The target is a Rieske domain-containing protein from Chlamydiia, and the sequence here may be just one domain of it.

Target sequence: MRTKIALLEDIPVGKARIVSIPGGEEIALFNIEGKILALSNECPHDGGPLGEGTIEDCKVTCPWHGWEFNIATGACTNVEGEEAKRYDIEIENGEIFLVTKT

Starting binder, a helical miniprotein of 85 residues: SRIVEAARDVLERLLEELMEEVEESGDPTKKSLRKAHRRLYDAYKELVDLFPFTPEQEKALQKIFFALNDRLEAHYKEVKRRQQQ

Here is the predicted structure of the unmutated complex.
């Protein structure tokens, strides 16, 4: 199942955009060298907004406590055993879709 | 530096207000803590955006902000712990 959640044109390369999906969850969409990667906007520590974090290449740093995440894998790189939830994304005709299992 | 110390004082006053609010409300929930974290972060971001901090000063203020956020979280946990007695 696919749900349209954003437009590609709204997310410049090297930037992120936070979107809300049905059910009230927030997803941070990152444009990394033209590829859209998606993490939960809720940092696993205490819910800090990952989409407002500092982006360096494929790394985002949560602005509340400085946890660092690999955007492609969700793995926390400076605190062992932690990860941010990843979401599957498809792009078609400049539209970004959330892909969910059915 | 004086500007970093002034910014720290502003954030510490807000932290004290947030800690008092959870004592008064008696609501140490995860949702309440997230709202309090947001308020402290927004104040920190405003200070960073409004004043011409050097990169070293921004880094110092960021460390201060992280420590204040840790104290806020610890306070919420203590309030919650007291309610379970």
């Amino acid at each position: 199942m696919r749900t349209k959640i954003a437009l590609l044109e709204d997310i410049p390369v090297g930037k992120a955009r936070i979107v809300s999906i049905p059910g009230g969850e927030e997803i941070a969409l990152f444009n990394i060298e033209g590829k859209i990667l998606a993490l939960s906007n809720e940092c696993p520590h205490d819910g800090g907004p990952l989409g407002e974090g500092t982006i360096e290449d494929c790394k985002v740093t949560c602005p509340w406590h400085g946890w660092e995440f690999n955007i492609a894998t969700g793995a926390c790189t400076n605190v062992e055993g932690e990860e941010a939830k990843r979401y599957d994304i498809e792009i078609e005709n400049g539209e970004i879709f959330l892909v969910t299992k059915t | 530096s004086r500007i970093v110390e002034a910014a720290r004082d502003v954030l510490e006053r807000l932290l004290e207000e947030l800690m008092e609010e959870v004592e008064e409300s008696g609501d140490p929930t995860k949702k309440s803590l997230r709202k309090a974290h947001r308020r402290l972060y927004d104040a920190y971001k405003e200070l960073v955006d409004l004043f011409p901090f050097t990169p070293e000063q921004e880094k110092a203020l960021q460390k201060i902000f992280f420590a204040l956020n840790d104290r806020l979280e610890a306070h919420y946990k203590e309030v919650k712990r007291r309610q379970q007695q």

The site lies mostly on the target's loops. One stretch includes His45 and the acidic Glu42, Asp46 and Glu52, while another runs through Pro63, Trp64, His65 and Gly66. The binder faces them with its second and third helices.

Each trial makes substitutions in the parent, the best binder so far. All structures and outcomes come from computational prediction, with nothing measured in a laboratory.

## Trial 1

Problem: What happens with tryptophan in place of Arg34, threonine in place of Tyr41, glutamine in place of Phe66 and tyrosine in place of Glu73?

Solution: The variant ranks far lower and cannot be docked reliably. In the parent, the first three residues lie against the target's Trp64, and Glu73 hydrogen bonds to its His45. With all four replaced, we cannot apportion the blame.

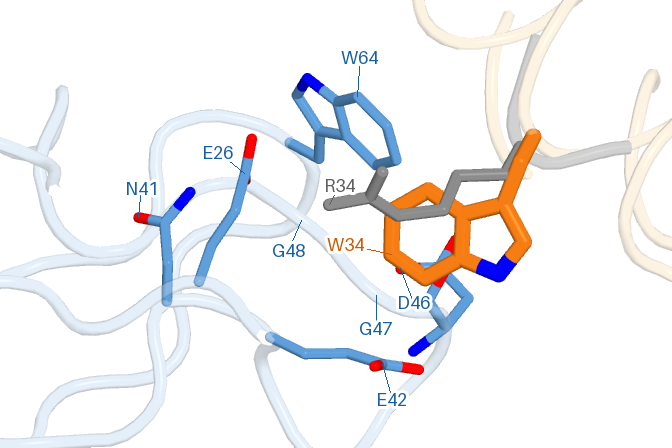
Tryptophan (orange) in place of Arg34 (gray), overlaid on the parent's pose, with target residues including Gly47 and Trp64 in blue. These views use one predicted model apiece and draw its polar contacts as dashes; the text counts only contacts that most of the models share.

## Trial 2

Problem: How does the binder fare with threonine in place of Ser25 and glutamine in place of Arg38?

Solution: It ranks higher and becomes the parent. Position 38, on helix 2, gives up a salt bridge to target Glu52 but stays against Trp64, and the binder's Tyr41 gains a hydrogen bond to that glutamate. Perhaps removing arginine frees the carboxylate for tyrosine, though position 25 could contribute despite having no lasting target contact.

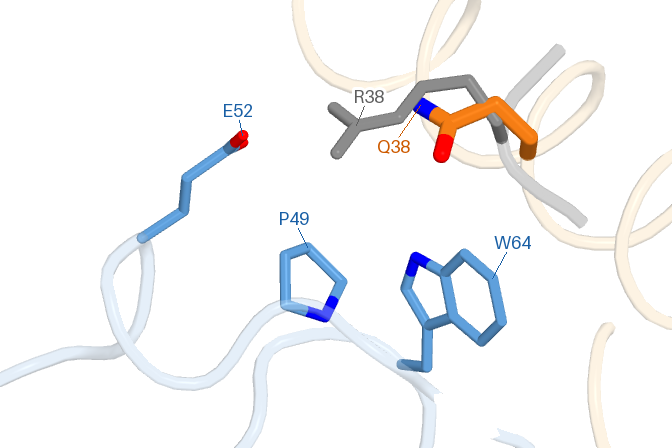
Glutamine in place of Arg38, near target Pro49, Glu52 and Trp64.

## Trial 3

Problem: What is the effect of threonine in place of Asn69, on helix 3?

Solution: The substitution is predicted to be strongly deleterious. Asparagine hydrogen bonds to the backbone of target Trp64, whereas threonine leaves the complex uncertain. Although also polar, this shorter, branched side chain probably cannot reach the same partner.

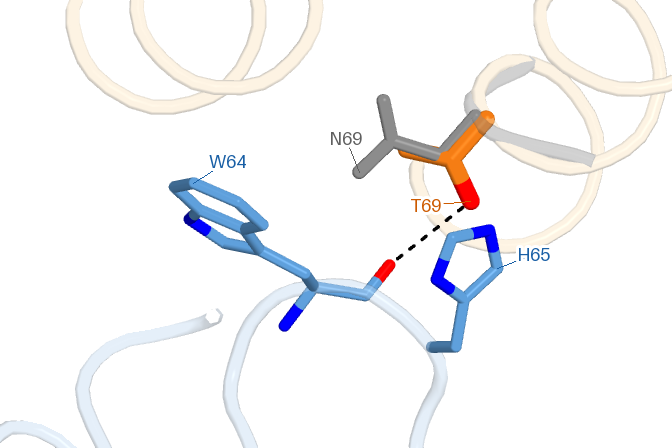
Threonine in place of Asn69, beside target Trp64 and His65.

## Trial 4

Problem: What about phenylalanine in place of Tyr41, with alanine in place of Asn69?

Solution: This pair ranks far lower, and no dependable pose emerges. It removes both the hydroxyl that bonds to target Glu52 and the amide that bonds to the target backbone. Either loss could matter.

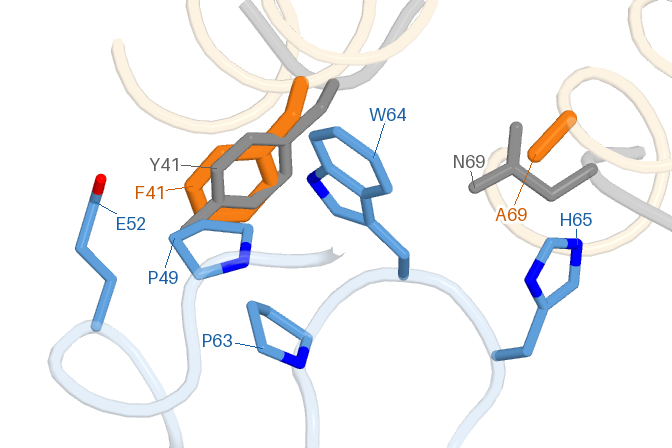
Phenylalanine in place of Tyr41 and alanine in place of Asn69, with target Glu52, Pro63 and Trp64.

## Trial 5

Problem: Where does the binder rank with alanine in place of Arg34 and aspartate in place of Asn69?

Solution: Far lower, with its placement in doubt. Alanine cannot keep arginine's salt bridge to target Glu42. Aspartate resembles asparagine in shape but lacks its hydrogen bond donor and brings negative charge to an acidic site, so both substitutions are plausible causes.

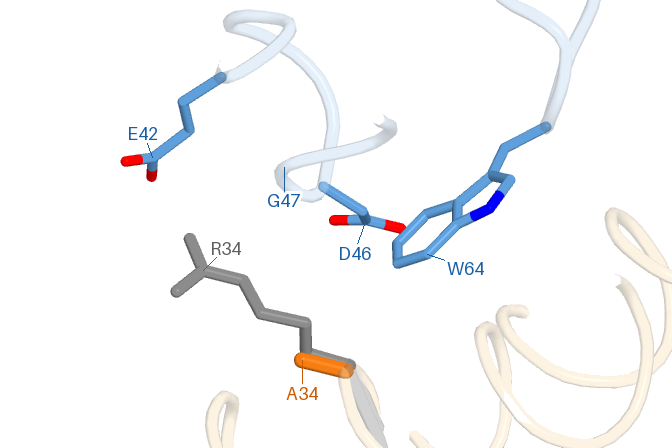
Alanine in place of Arg34, overlaid on the parent's pose near target Glu42 and Asp46.

## Trial 6

Problem: What does alanine in place of Asn69 do alone?

Solution: It is predicted to be strongly deleterious. Without the amide that bonds to the backbone of target Trp64, the binder has no clear pose, suggesting that this bond anchors it. This substitution could account for trial 4 by itself, leaving the effect of phenylalanine there unknown.

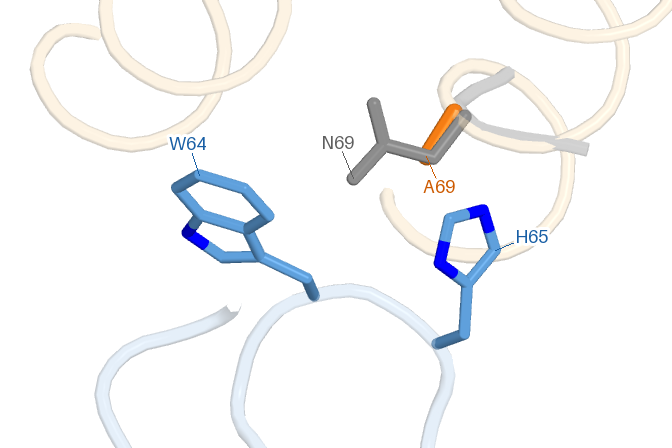
Alanine in place of Asn69, beside target Trp64 and His65.

## Trial 7

Problem: Suppose we have aspartate in place of Phe66 and lysine in place of Glu73. What follows?

Solution: The design ranks far lower, with no trustworthy pose. Phe66 covers the target loop from Pro63 to Gly66, where a small, charged group is probably a poor substitute. Lysine might relieve Glu73's repulsion from target Asp46, but it also replaces the hydrogen bond partner of target His45.

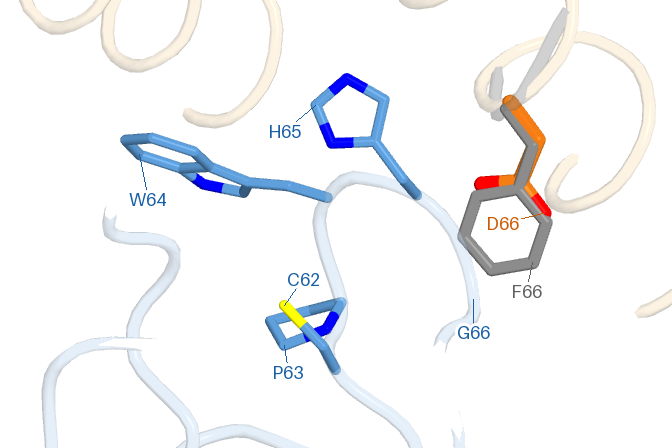
Aspartate in place of Phe66, overlaid on the parent's pose beside target Cys62 through Gly66.

## Trial 8

Problem: What comes of serine in place of Thr29, arginine in place of Gln38, leucine in place of Phe65 and alanine in place of Asn69?

Solution: The combination is predicted to be strongly deleterious, and its docking is unresolved. In the parent, Gln38 and Phe65 touch target Trp64, while Thr29 sits in a loop without steady contact. Alanine at 69 already causes a large drop alone, so we learn little about its companions.

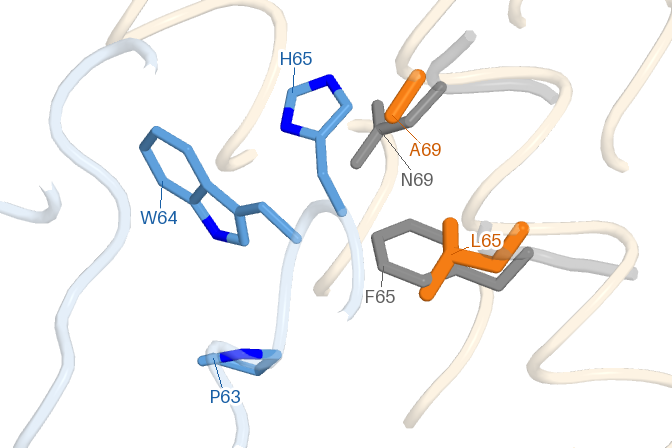
Alanine in place of Asn69 and leucine in place of Phe65, with target Pro63, Trp64 and His65.

## Trial 9

Problem: How do asparagine in place of Tyr41 and valine in place of Phe66 compare with the two rings?

Solution: The variant ranks lower. Asparagine hydrogen bonds to target Glu52 and Trp64 but loses tyrosine's contact with Pro63, and valine touches only His65 of the target loop. Other contacts shift too, with the binder's Lys45 reaching target Glu52, but the gains apparently do not repay the lost aromatic packing.

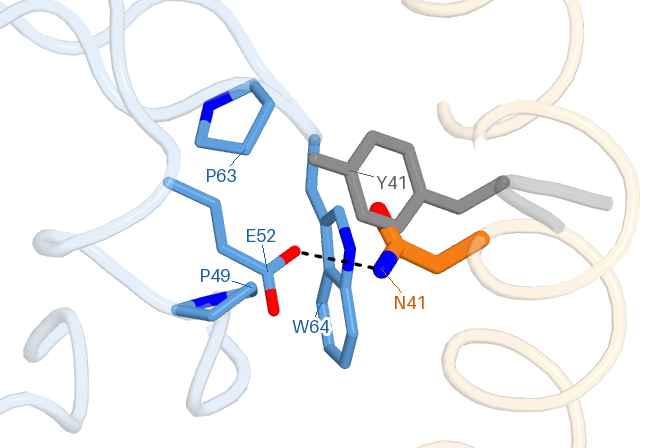
Asparagine in place of Tyr41, near target Glu52, Pro63 and Trp64.

## Trial 10

Problem: What should we expect from valine in place of Arg34, valine in place of His37, leucine in place of Tyr41 and threonine in place of Phe66?

Solution: This design ranks far lower and has no reliable placement. The first three substitutions remove polar partners of target Glu42, Asp46 and Glu52, respectively, and the fourth removes a ring from the interface. Hydrocarbon side chains may suit those acids poorly, but the effects cannot be separated.

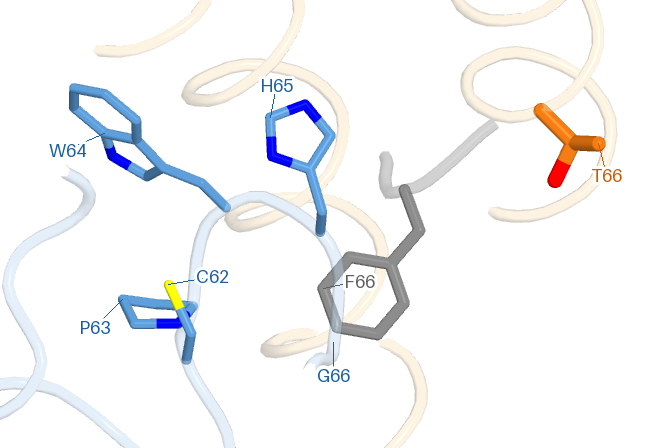
Threonine in place of Phe66, overlaid on the parent's pose beside target Cys62 through Gly66.

## Trial 11

Problem: Which way does the ranking move with glycine in place of Phe66 and arginine in place of Glu73?

Solution: It moves lower, and the pose is uncertain. Glycine has no side chain to cover the target loop and may loosen helix 3. Arginine could complement target Asp46, yet may not reproduce glutamate's hydrogen bond to target His45.

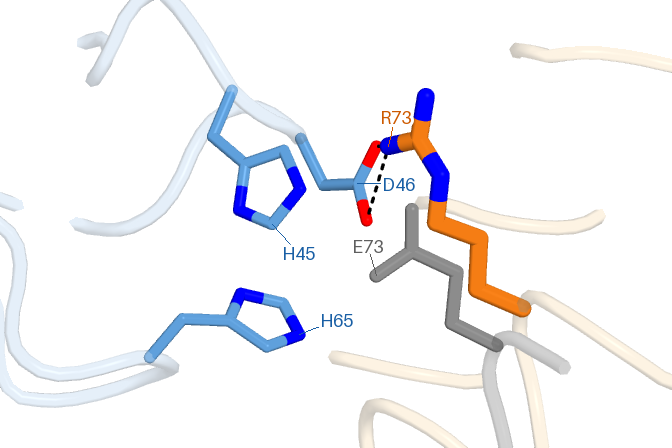
Arginine in place of Glu73, near target His45, Asp46 and His65.

## Trial 12

Problem: On helix 2, what do threonine in place of His37 and alanine in place of Asp49 bring?

Solution: Together they are predicted to be beneficial, and both are carried forward. Histidine hydrogen bonds to target Asp46 and touches Trp64 and His65, while threonine keeps only the Trp64 contact. Position 49 has no stable contact before or after. The contacts therefore do not explain the gain.

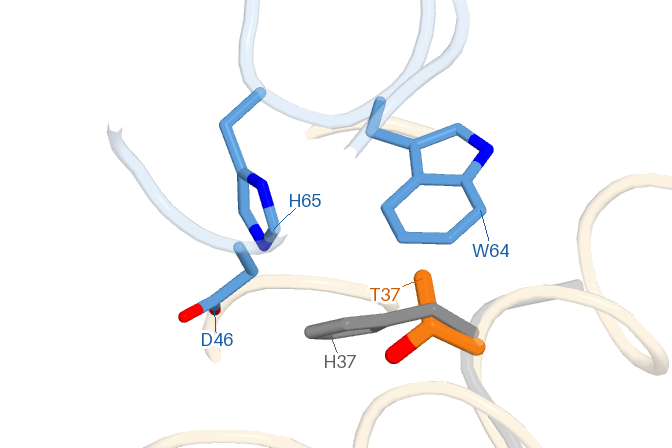
Threonine in place of His37, with target Asp46, Trp64 and His65.

## Trial 13

Problem: Consider glutamine in place of Arg34, asparagine in place of Thr37, alanine in place of Tyr41 and arginine in place of Lys45. What is the result?

Solution: The set ranks far lower, without a convincing complex. In the parent, Arg34 and Lys45 form salt bridges to target Glu42 and Glu52, Thr37 touches target Trp64, and Tyr41 lies against target Pro49, Pro63 and Trp64. Losing the charge at 34 and the ring at 41 may be costly, though neither is isolated.

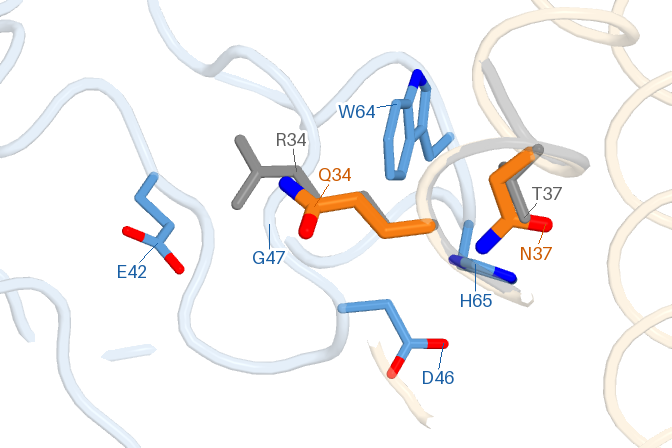
Glutamine in place of Arg34 and asparagine in place of Thr37, overlaid on the parent's pose near target Glu42, Asp46 and Trp64.

## Trial 14

Problem: How does helix 3 take glutamine in place of Phe65?

Solution: The substitution is predicted to be beneficial and joins the parent. Phenylalanine only grazes target Pro63 and Trp64, whereas glutamine hydrogen bonds to the backbone of both. The binder's Gln38 also gains a bond to target Trp64, although Tyr41 loses touch with target Pro49. An amide seems to suit this exposed backbone better than a loosely placed ring does.

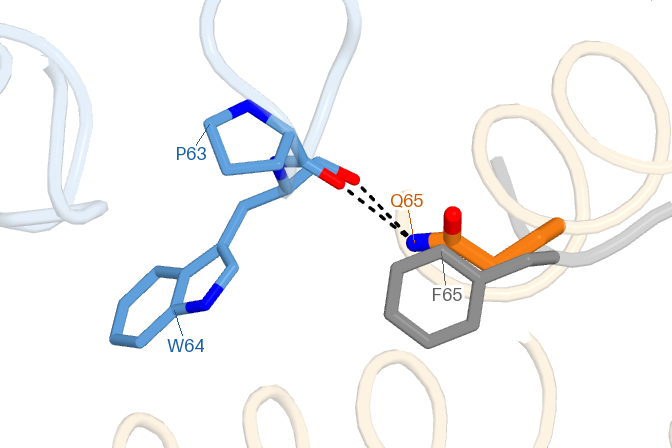
Glutamine in place of Phe65, beside target Pro63 and Trp64.

## Trial 15

Problem: What happens now with tryptophan in place of Arg34 and isoleucine in place of Tyr41?

Solution: The variant ranks far lower and cannot be placed with confidence. Arg34 pairs with target Glu42 and bonds to the backbone of Asp46, while Tyr41 bonds to target Glu52. The replacements offer hydrophobic bulk, which probably cannot stand in for these polar links.

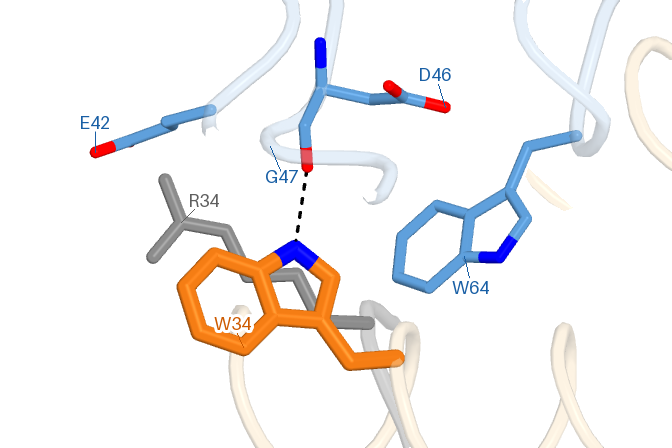
Tryptophan in place of Arg34, near target Glu42, Asp46 and Trp64.

## Trial 16

Problem: And with histidine in place of Arg34 and aspartate in place of Phe66?

Solution: The pair is predicted to be strongly deleterious, leaving the docking unclear. Histidine, shorter and mostly uncharged, is unlikely to keep the salt bridge to target Glu42. Aspartate removes a ring that now also reaches target Thr61. As in trial 7, its own share is unknown.

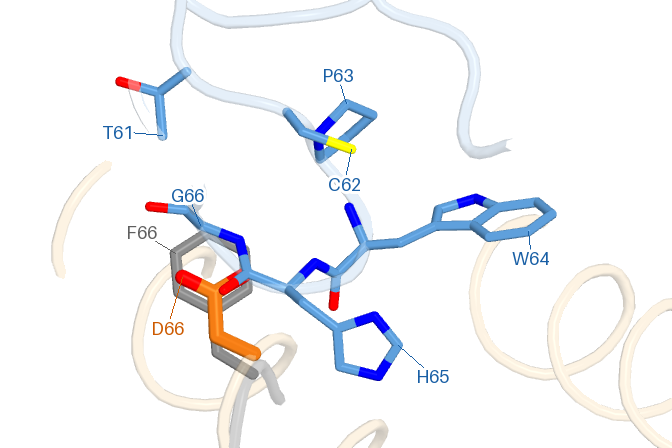
Aspartate in place of Phe66, beside target Thr61 through Gly66.

## Trial 17

Problem: Where do asparagine in place of Tyr41, methionine in place of Gln65, threonine in place of Asn69 and leucine in place of Asp70 leave the design?

Solution: It ranks far lower, with no well-defined pose. Asp70 only brushes target His65, but the other three positions all supply hydrogen bonds in the parent. Given trial 3, threonine at 69 may be enough to explain the drop.

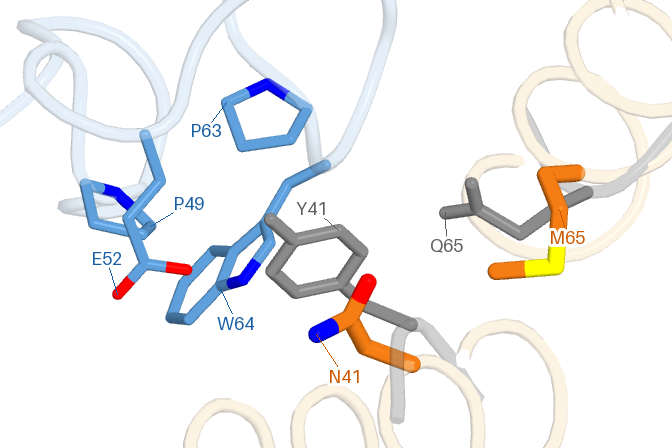
Asparagine in place of Tyr41 and methionine in place of Gln65, overlaid on the parent's pose near target Glu52, Pro63 and Trp64.

## Trial 18

Problem: What results from isoleucine in place of Val10, lysine in place of Leu33, threonine in place of Ala43 and phenylalanine in place of Tyr76?

Solution: The variant ranks higher, and all four substitutions are kept. Leucine scarcely reaches target Asp46, whereas lysine forms a salt bridge with it, and the binder's Glu73 no longer sits close to that like charge. Better charge pairing is a plausible explanation. The other three positions make no persistent target contact, but might contribute through the fold.

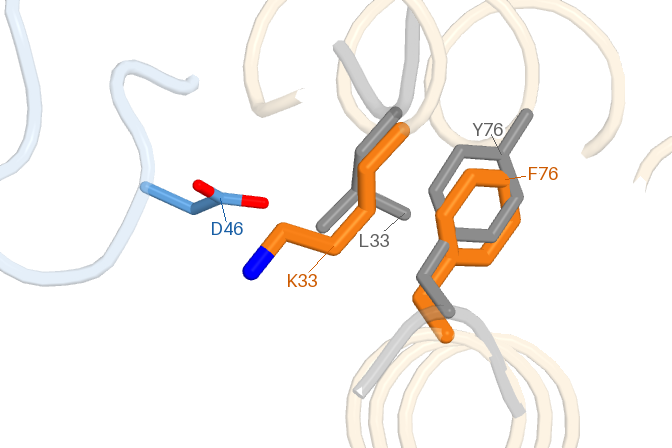
Lysine in place of Leu33 and phenylalanine in place of Tyr76, with target Asp46.

## The resulting design

The design from trial 18 is the best overall and ranks far higher than the start, with a confidently predicted interface. It carries the substitutions from trials 2, 12, 14 and 18.

Final sequence: SRIVEAARDILERLLEELMEEVEETGDPTKKSKRKATQRLYDTYKELVALFPFTPEQEKALQKIQFALNDRLEAHFKEVKRRQQQ

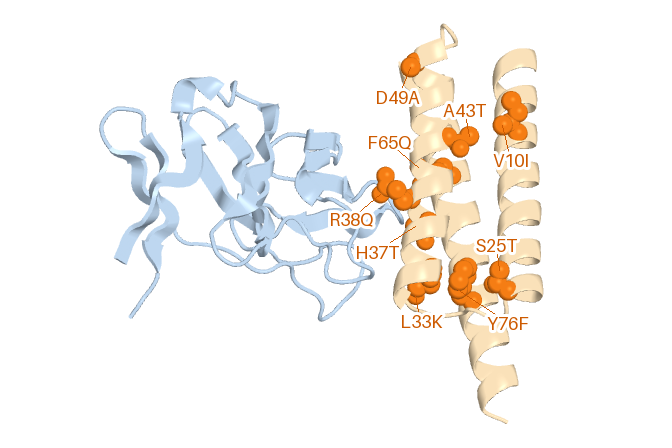
The final complex, with the target pale blue, the binder pale orange and side chains that differ from the start as orange spheres.

## What this target wants

The predictions favor a binder that surrounds the target's Trp64 and hydrogen bonds to the backbone of its loop. The clearest evidence, from single substitutions, supports two amides on helix 3: asparagine at 69, much preferred to alanine or threonine, and glutamine at 65, preferred to phenylalanine.

Around these, the favored binder has aromatic rings at 41 and 66 against target Pro63 and Trp64, with threonine at 37 and glutamine at 38 also touching that tryptophan. Positive side chains meet the target's acids: binder Lys33 pairs with Asp46, binder Arg34 with Glu42 and Asp46, and binder Lys45 with Glu52. The binder's Tyr41 and Glu73 add hydrogen bonds to target Glu52 and His45. These preferences are less certain, because they rest on modelled contacts and combined substitutions.

The predictions argue against replacing Asn69, trading the rings at 41 and 66 for small side chains, or removing the positive charge at 34.